# Side-chain changes in a minibinder against PTS fructose transporter subunit IIC

Target, PTS fructose transporter subunit IIC from Gammaproteobacteria (possibly a single domain): MDHLIEQQSDISEEFLMTLLCEVGQAKSTFMQAMLEARNHNFTESIELLKQGDEALANVHKSQTSLIGFDEGEGKVRMTLILTHIQDHIMTTMLCREIAEEIIELRKDLQGVAA

Starting design, an 86-residue minibinder: SREAIRRRSQQLGFVIRSMAGDLLFIRSLYEADREGGRDSRRTRKDLEIFSKKLLKVIEANPDKNRYNRRVEAFVKEILEILARNQ

Backbone model:
Amino acid sequence: MDHLIEQQSDISEEFLMTLLCEVGQAKSTFMQAMLEARNHNFTESIELLKQGDEALANVHKSQTSLIGFDEGEGKVRMTLILTHIQDHIMTTMLCREIAEEIIELRKDLQGVAA
Amino acid sequence: SREAIRRRSQQLGFVIRSMAGDLLFIRSLYEADREGGRDSRRTRKDLEIFSKKLLKVIEANPDKNRYNRRVEAFVKEILEILARNQ
């Protein structure tokens, strides 16, 4: 998702659906990282956090392009689908923060059980 | 490796669950346009594009568990309805 948004027609159905899919992929990567930590696979867990961060960086590029096009002037027409996508971006960012905390908790629990 | 394949299958499972929820939302937008007598061309495209993306994810996942098969059937039903509602 490296599409530069310069006009309203650039905010196409394909752009929006691809963005939504990429957000879901990022979230799922963070979910997998937590699952790997639950199974004591901490090396893989950390690698998955990195992979999720890379996926989220691509999402942020698209979000930044939308913000740049909007210029704070409301040029971007807010639809329910766009609002839905923004909600998923925010929950995915939270999921990343939670994943980091869960991984540290799993490390602490393994240390206590050792 | 078998472990890498298992991890990828689990990750795709999380993707399928996430996208299934999104599909329900997009479908509701399409249905609301149709029921309201509004122009549904954009929401129809959203639903079609996303359904096809989800179907590809399901097809790529070697785990064909009951949940994934139910989502696949749901996606195929949506695509069939869209084909009739051209």

The site was mostly helical. The target offered a hydrophobic patch around Met17, Leu20 and Ile81, with His84 and His88 nearby, and a second patch at Met31 and Leu35. Binder helix 1 ran across both and reached the target's acidic Glu36 and Glu44, while helix 2 covered the area around target Glu13, Glu14 and Met17.

All structures and binding outcomes here came from computation, and none was measured. Each candidate was compared with the best design up to that point, called the parent.

## Candidate 1: F14W/L29M

In the starting design, F14W/L29M seemed unfavorable to predicted binding. On binder helix 1, Phe14 had rested against target Ser28, Met31, Gln32 and Leu35, and Leu29 against target Leu80 and Ile81. The candidate could not be placed reliably. Tryptophan may have been too bulky or methionine too flexible, but neither was tried alone.

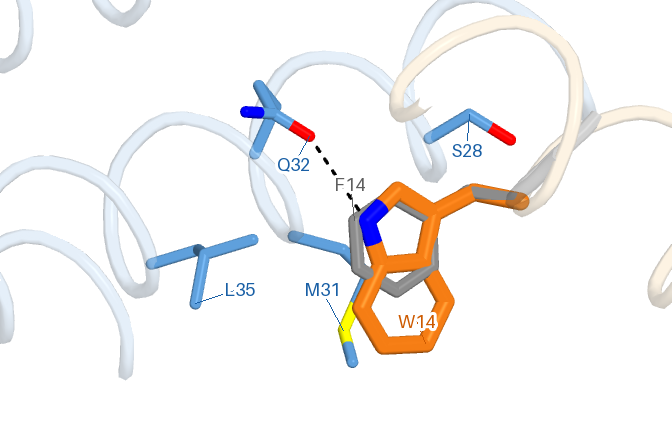
F14W beside target Ser28, Met31, Gln32 and Leu35, with the old side chain gray, the new one orange and target residues blue. Throughout, dashed lines are the polar contacts of just the one model drawn; the text counts only contacts that most of the models share.

## Candidate 2: R7Q/K45R

With R7Q/K45R applied, modelled binding was maintained, and the parent stayed. Binder Gln7 gave up arginine's salt bridges to target Glu36 and Glu44 but hydrogen-bonded to the latter. On helix 2, binder Arg45 formed a salt bridge with target Glu13, which lysine had only touched. The gain may have offset the loss.

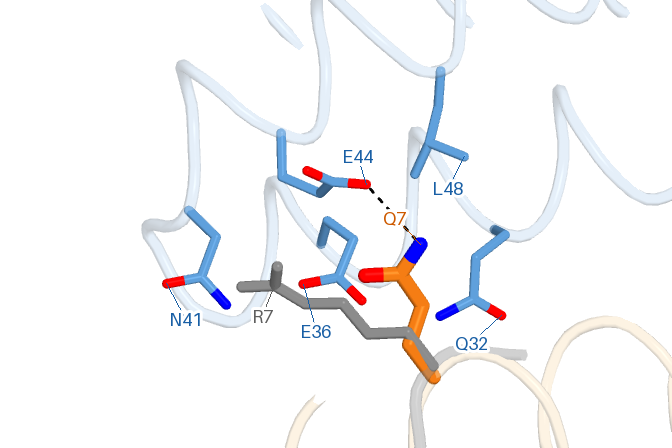
R7Q near target Gln32, Glu36 and Glu44.

## Candidate 3: R42W

The calculations indicated that R42W disfavored complex formation, so it was dropped. Binder Arg42, on helix 2, had made a salt bridge to target Glu13 and a hydrogen bond to the backbone of target Ile11. No dependable pose emerged with tryptophan, whose neutral ring could not have replaced the charge pairing.

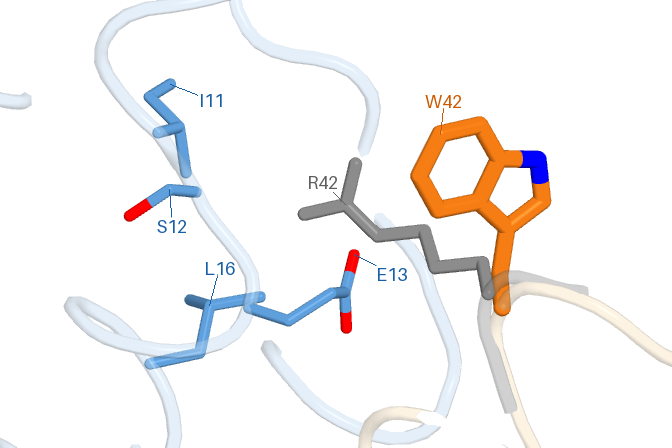
R42W near target Ile11, Ser12, Glu13 and Leu16.

## Candidate 4: I26F/D46V

I26F/D46V appeared highly unfavorable to predicted binding and was discarded. Binder Ile26 had touched target Met17 and Ile81, and binder Asp46 had met the same methionine from helix 2. Both replacements were hydrophobic, like this surface, yet the complex became too uncertain to show their contacts.

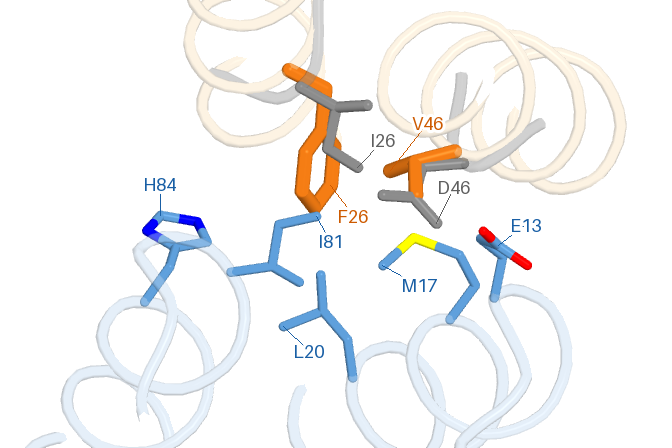
I26F/D46V with target Glu13, Met17, Leu20, Ile81 and His84.

## Candidate 5: I26F

With I26F alone, expected binding was greatly reduced, and the parent was kept. Again there was no trustworthy pose. The space beside target Met17 and Ile81 probably fitted isoleucine better than a rigid ring. This change was enough for a large loss, leaving the effect of D46V unknown.

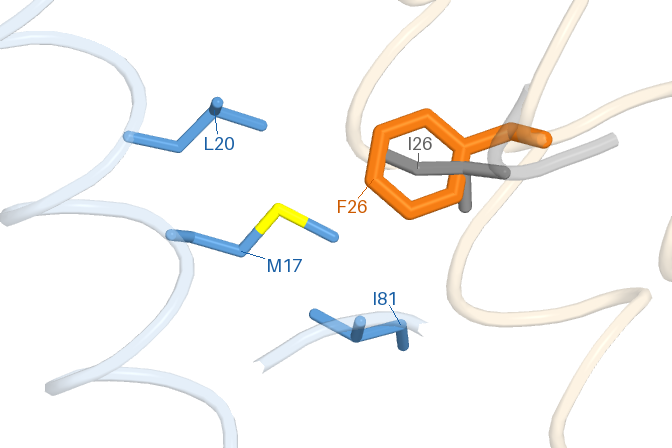
I26F beside target Met17, Leu20 and Ile81.

## Candidate 6: Q10H/V15Y

Q10H/V15Y was computed to be neutral toward complex formation and was not adopted. On helix 1, binder His10 traded a hydrogen bond to target Gln32 for contact with target Leu35. Binder Tyr15 kept valine's packing against target Gln25 and Ser28, adding contact with target Gly24 and a hydrogen bond to the backbone of target Cys21. However, binder positions 14 and 15 lost their backbone hydrogen bonds to target Ser28, perhaps cancelling the gains.

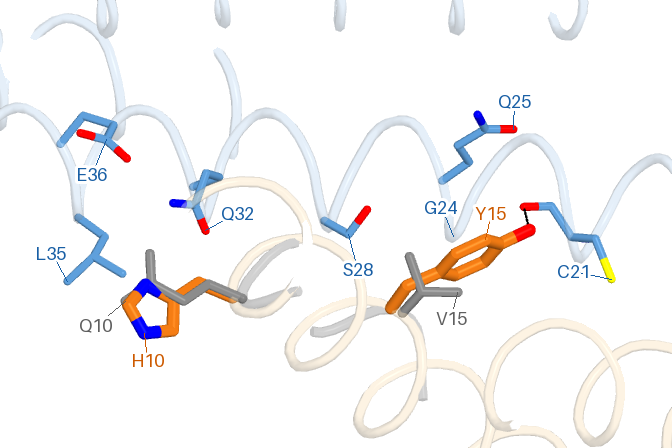
Q10H/V15Y with target Cys21, Gly24, Gln25, Ser28, Gln32 and Leu35.

## Candidate 7: F14L/K53V

F14L/K53V seemed strongly unfavorable to modelled binding and was rejected. Leucine offered less surface than binder Phe14 to target Met31 and Leu35. On helix 2, valine could supply neither binder Lys53's salt bridge to target Glu14 nor its hydrogen bond to target Thr18. Either loss could have mattered, and the new arrangement was unresolved.

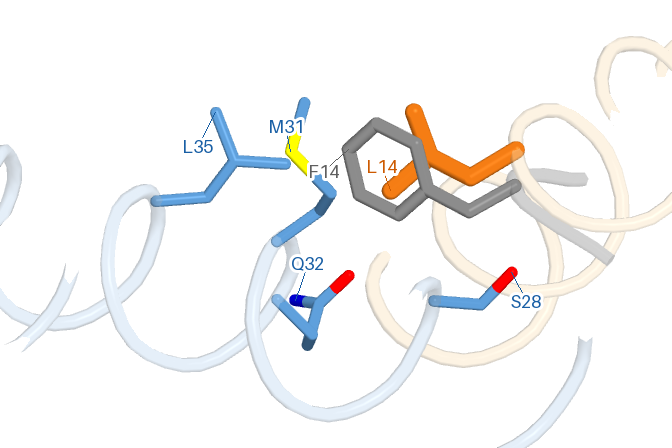
F14L beside target Ser28, Met31, Gln32 and Leu35.

## Candidate 8: R7K

With R7K applied, predicted binding was reduced, so binder Arg7 stayed. Lysine kept the positive charge but gave no reliable pose. Arginine's broad guanidinium group may have spanned target Glu36 and Glu44 better. Since neutral glutamine had been tolerated alongside K45R, hydrogen-bond geometry may have mattered as well as charge.

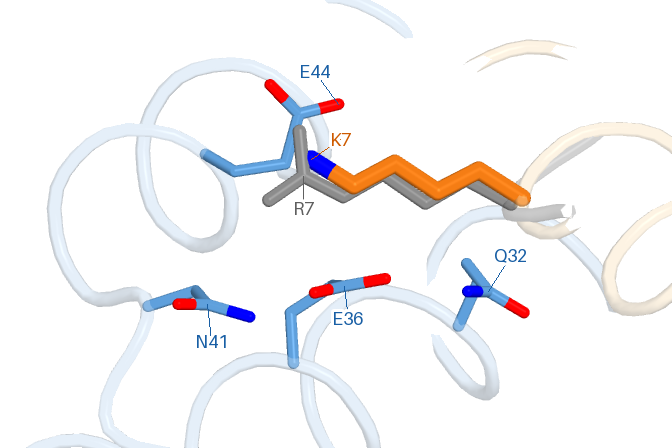
R7K near target Gln32, Glu36, Asn41 and Glu44.

## Candidate 9: V15L/D46F

The calculations indicated that V15L/D46F favored complex formation, and it became the parent. Binder Asp46 had touched only target Met17, whereas the new phenylalanine also reached target Glu13, Leu16, Met78 and Ile81. Binder Leu15 lay against target Gly24 and Gln25, while the backbone hydrogen bonds to target Ser28 disappeared. Replacing a carboxylate with a ring on a largely greasy surface was a plausible source of the gain, although neither change was isolated.

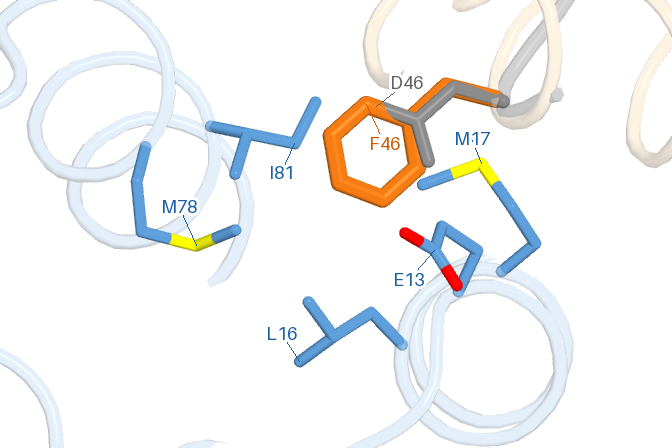
D46F among target Glu13, Leu16, Met17, Met78 and Ile81.

## Candidate 10: Q11K

In the new parent, Q11K seemed inconsequential for predicted binding and was set aside. Binder Lys11, on helix 1, kept the backbone hydrogen bond to target Gln32 and added contact with target Ser28 and Thr29. Its charge found no salt-bridge partner, which may explain the lack of benefit.

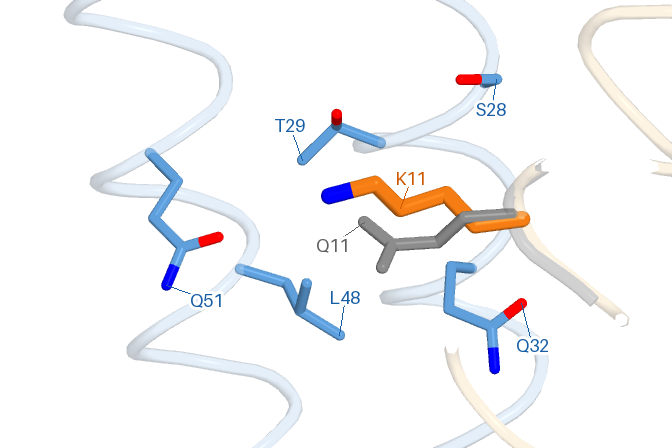
Q11K near target Ser28, Thr29 and Gln32.

## Candidate 11: K53F

With K53F applied, computed binding fell sharply, and the change was dropped. Binder Lys53 had paired with target Glu14 and hydrogen-bonded to target Thr18 while lying along target Met17. Phenylalanine produced no credible pose, suggesting that hydrophobic bulk could not replace the charged tip.

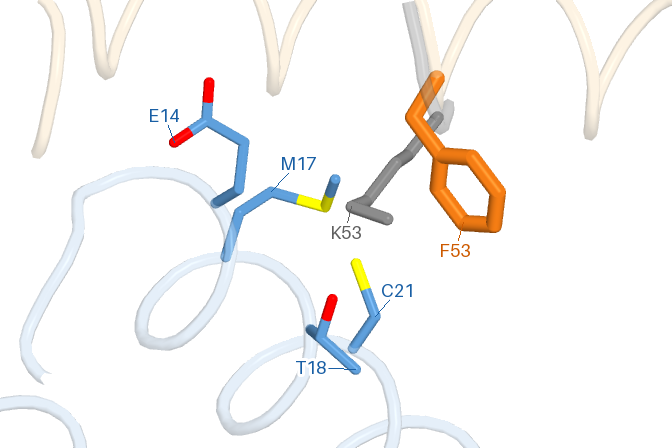
K53F beside target Glu14, Met17, Thr18 and Cys21.

## Candidate 12: Q11K/F74Y

Q11K/F74Y was calculated to favor complex formation, and both changes were carried forward. Binder Lys11 touched target Thr29 and Gln32, much as in candidate 10. Binder position 74, on helix 3, had no consistent target contact with either ring. Because Q11K alone had been neutral, the gain pointed to F74Y or the combination, but the contacts did not explain it.

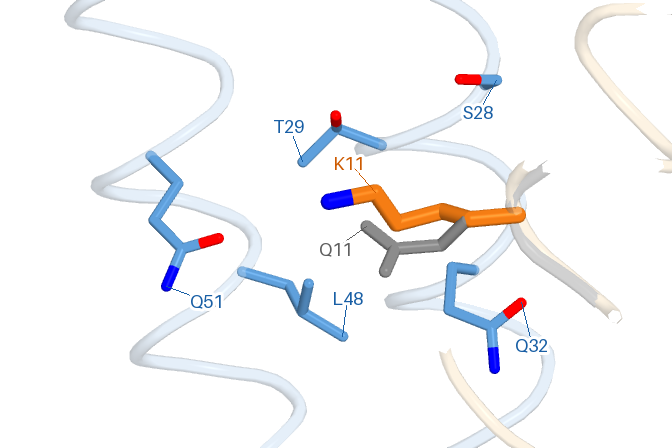
Q11K with target Ser28, Thr29, Gln32, Leu48 and Gln51.

## Candidate 13: R6Y/D22E

R6Y/D22E appeared unfavorable to modelled binding and was not kept. On helix 1, binder Tyr6 lost the salt bridge that arginine had made to target Glu36 in this parent. Binder Glu22 preserved aspartate's hydrogen bonds to target His84 and His88. Elsewhere, binder Arg7 lost its salt bridge to target Glu44, and binder Gln10 its hydrogen bond to target Gln32. The thinner polar network probably hurt, though either change could have disturbed it.

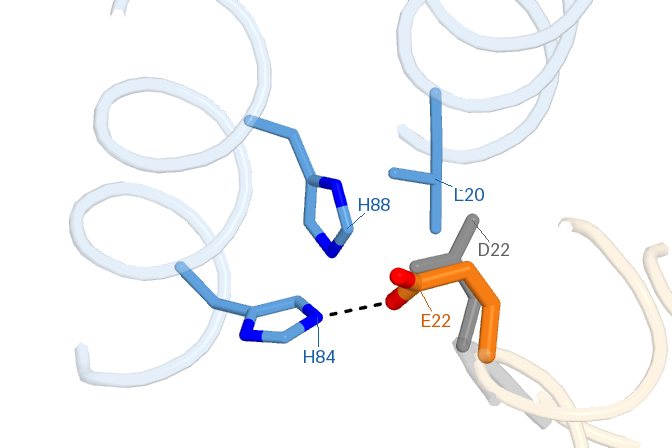
D22E beside target Leu20, His84 and His88.

## Candidate 14: F46Y/R66E

With F46Y/R66E applied, predicted binding was enhanced, giving a new parent. Binder Tyr46 covered target Glu13, Leu16, Met17 and Ile81 just as phenylalanine had, and binder position 66 on helix 3 made no lasting target contact before or after. The contacts left open whether the hydroxyl, the charge reversal or both helped.

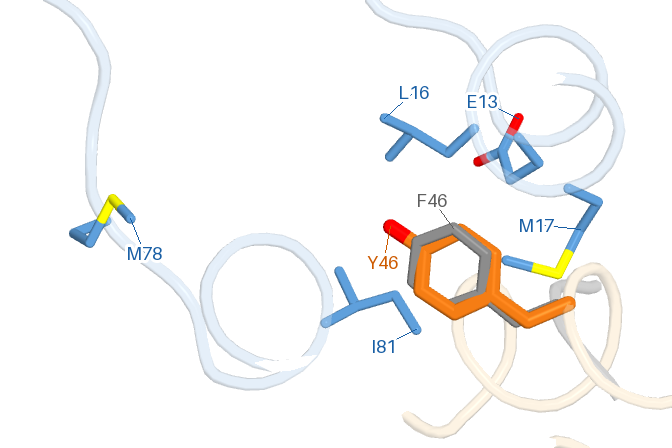
F46Y among target Glu13, Leu16, Met17, Met78 and Ile81.

## Candidate 15: E3K/Y46E

The calculations indicated that E3K/Y46E strongly disfavored complex formation, so the parent stood. Binder Lys3, on helix 1, removed a like-charge approach to target Glu36 but gained no stable contact. Binder Glu46 lost the ring's contacts with target Leu16 and Ile81 and put a negative charge beside target Glu13. That likely outweighed any relief from E3K, though the changes were only tested together.

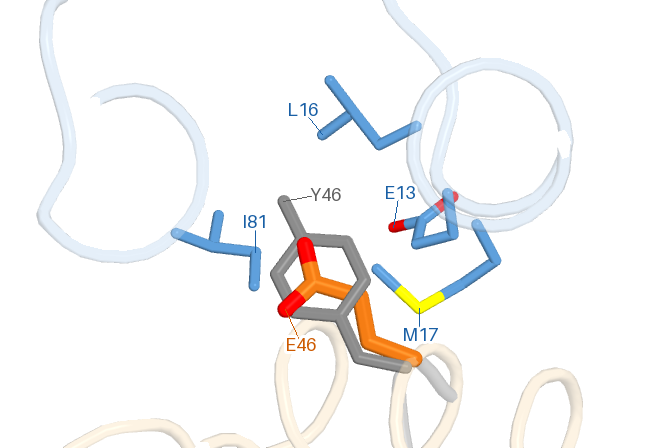
Y46E beside target Glu13, Leu16, Met17 and Ile81.

## Candidate 16: R8L

R8L seemed to make no difference to expected binding and was left out. Although binder position 8 was on helix 1, neither arginine nor leucine steadily engaged the target, which fitted the neutral result.

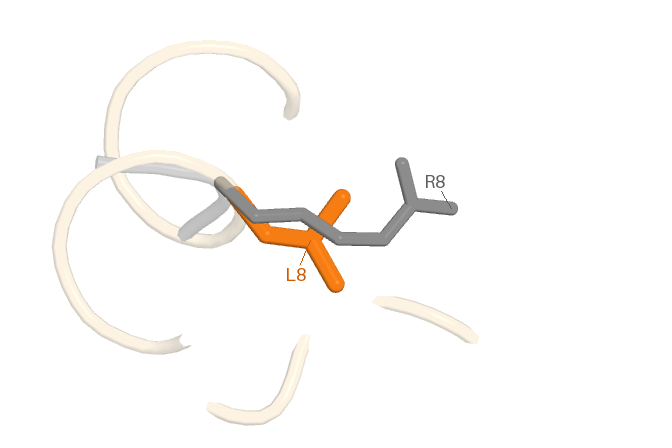
R8L, with no target residue close enough to be drawn.

## Candidate 17: L24E

With L24E applied, modelled binding was enhanced, and this candidate became the parent. Binder position 24, on helix 1, made no persistent target contact in either form, so the interface offered no explanation. An effect on the binder's own fold or overall charge was possible.

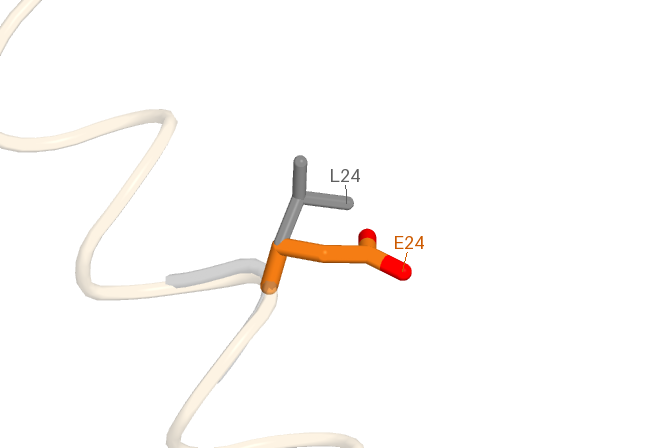
L24E, with no target residue near enough to show.

## Candidate 18: Q10S/F25Y

Q10S/F25Y was computed to be neutral toward complex formation, and the parent was retained. On helix 1, binder Ser10 kept the hydrogen bond to target Gln32 but no longer reached target Leu35. Binder Tyr25 stayed against target His84 while losing target Leu80 and Ile81. Those packing contacts were apparently dispensable in this combination.

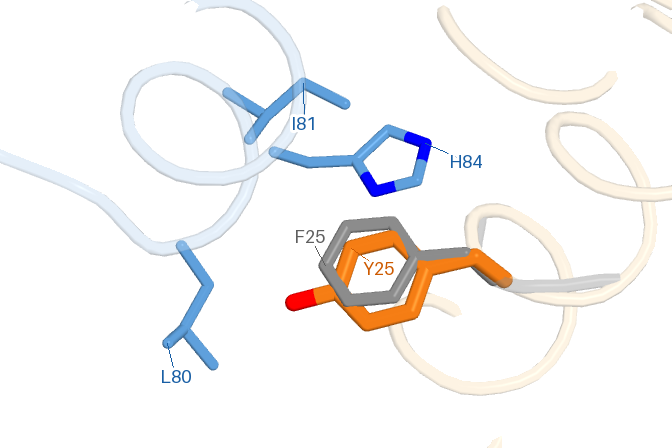
F25Y beside target Leu80, Ile81 and His84.

## The best design: Q11K/V15L/L24E/D46Y/R66E/F74Y

Candidate 17 was the best overall, with a confidently modelled interface and far better predicted binding than the start.

Final sequence: SREAIRRRSQKLGFLIRSMAGDLEFIRSLYEADREGGRDSRRTRKYLEIFSKKLLKVIEANPDKNEYNRRVEAYVKEILEILARNQ

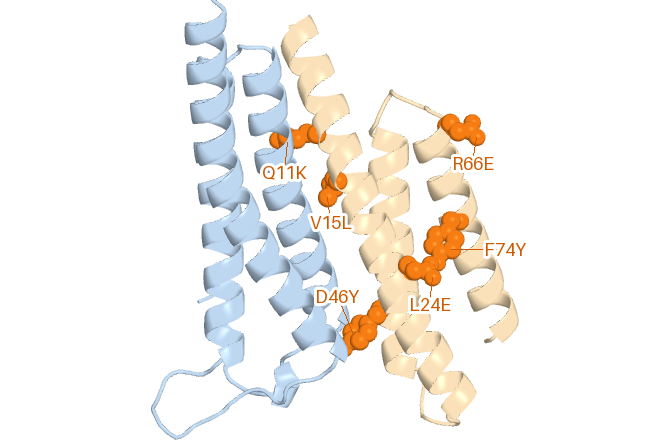
The whole final complex, with the target pale blue, the binder pale orange and side chains that differ from the start as orange spheres.

## What this target wanted from a binder

The predictions favored hydrophobic cover for the patch around target Met17, Leu20 and Ile81, supplied by binder Phe25, Ile26, Leu29, Ile49 and Phe50. The better designs also carried an aromatic ring at binder position 46, which arrived together with Leu15. Binder Phe14 covered the second patch at target Met31 and Leu35, and both candidates that replaced it fared worse, each with another change present.

Around that packing, the predictions favored arginine at binder position 7 for target Glu36 and Glu44, arginine at 42 for target Glu13, and lysine at 53 for target Glu14 and Thr18. Binder Asp22 supplied a carboxylate for target His84 and His88.

They argued against aromatic replacements at binder positions 26, 42 and 53, lysine at 7, and probably an acid at 46. Binder positions 8, 10, 11 and 25 tolerated the changes tried. Positions outside the contact surface also deserved attention, since L24E alone improved predicted binding.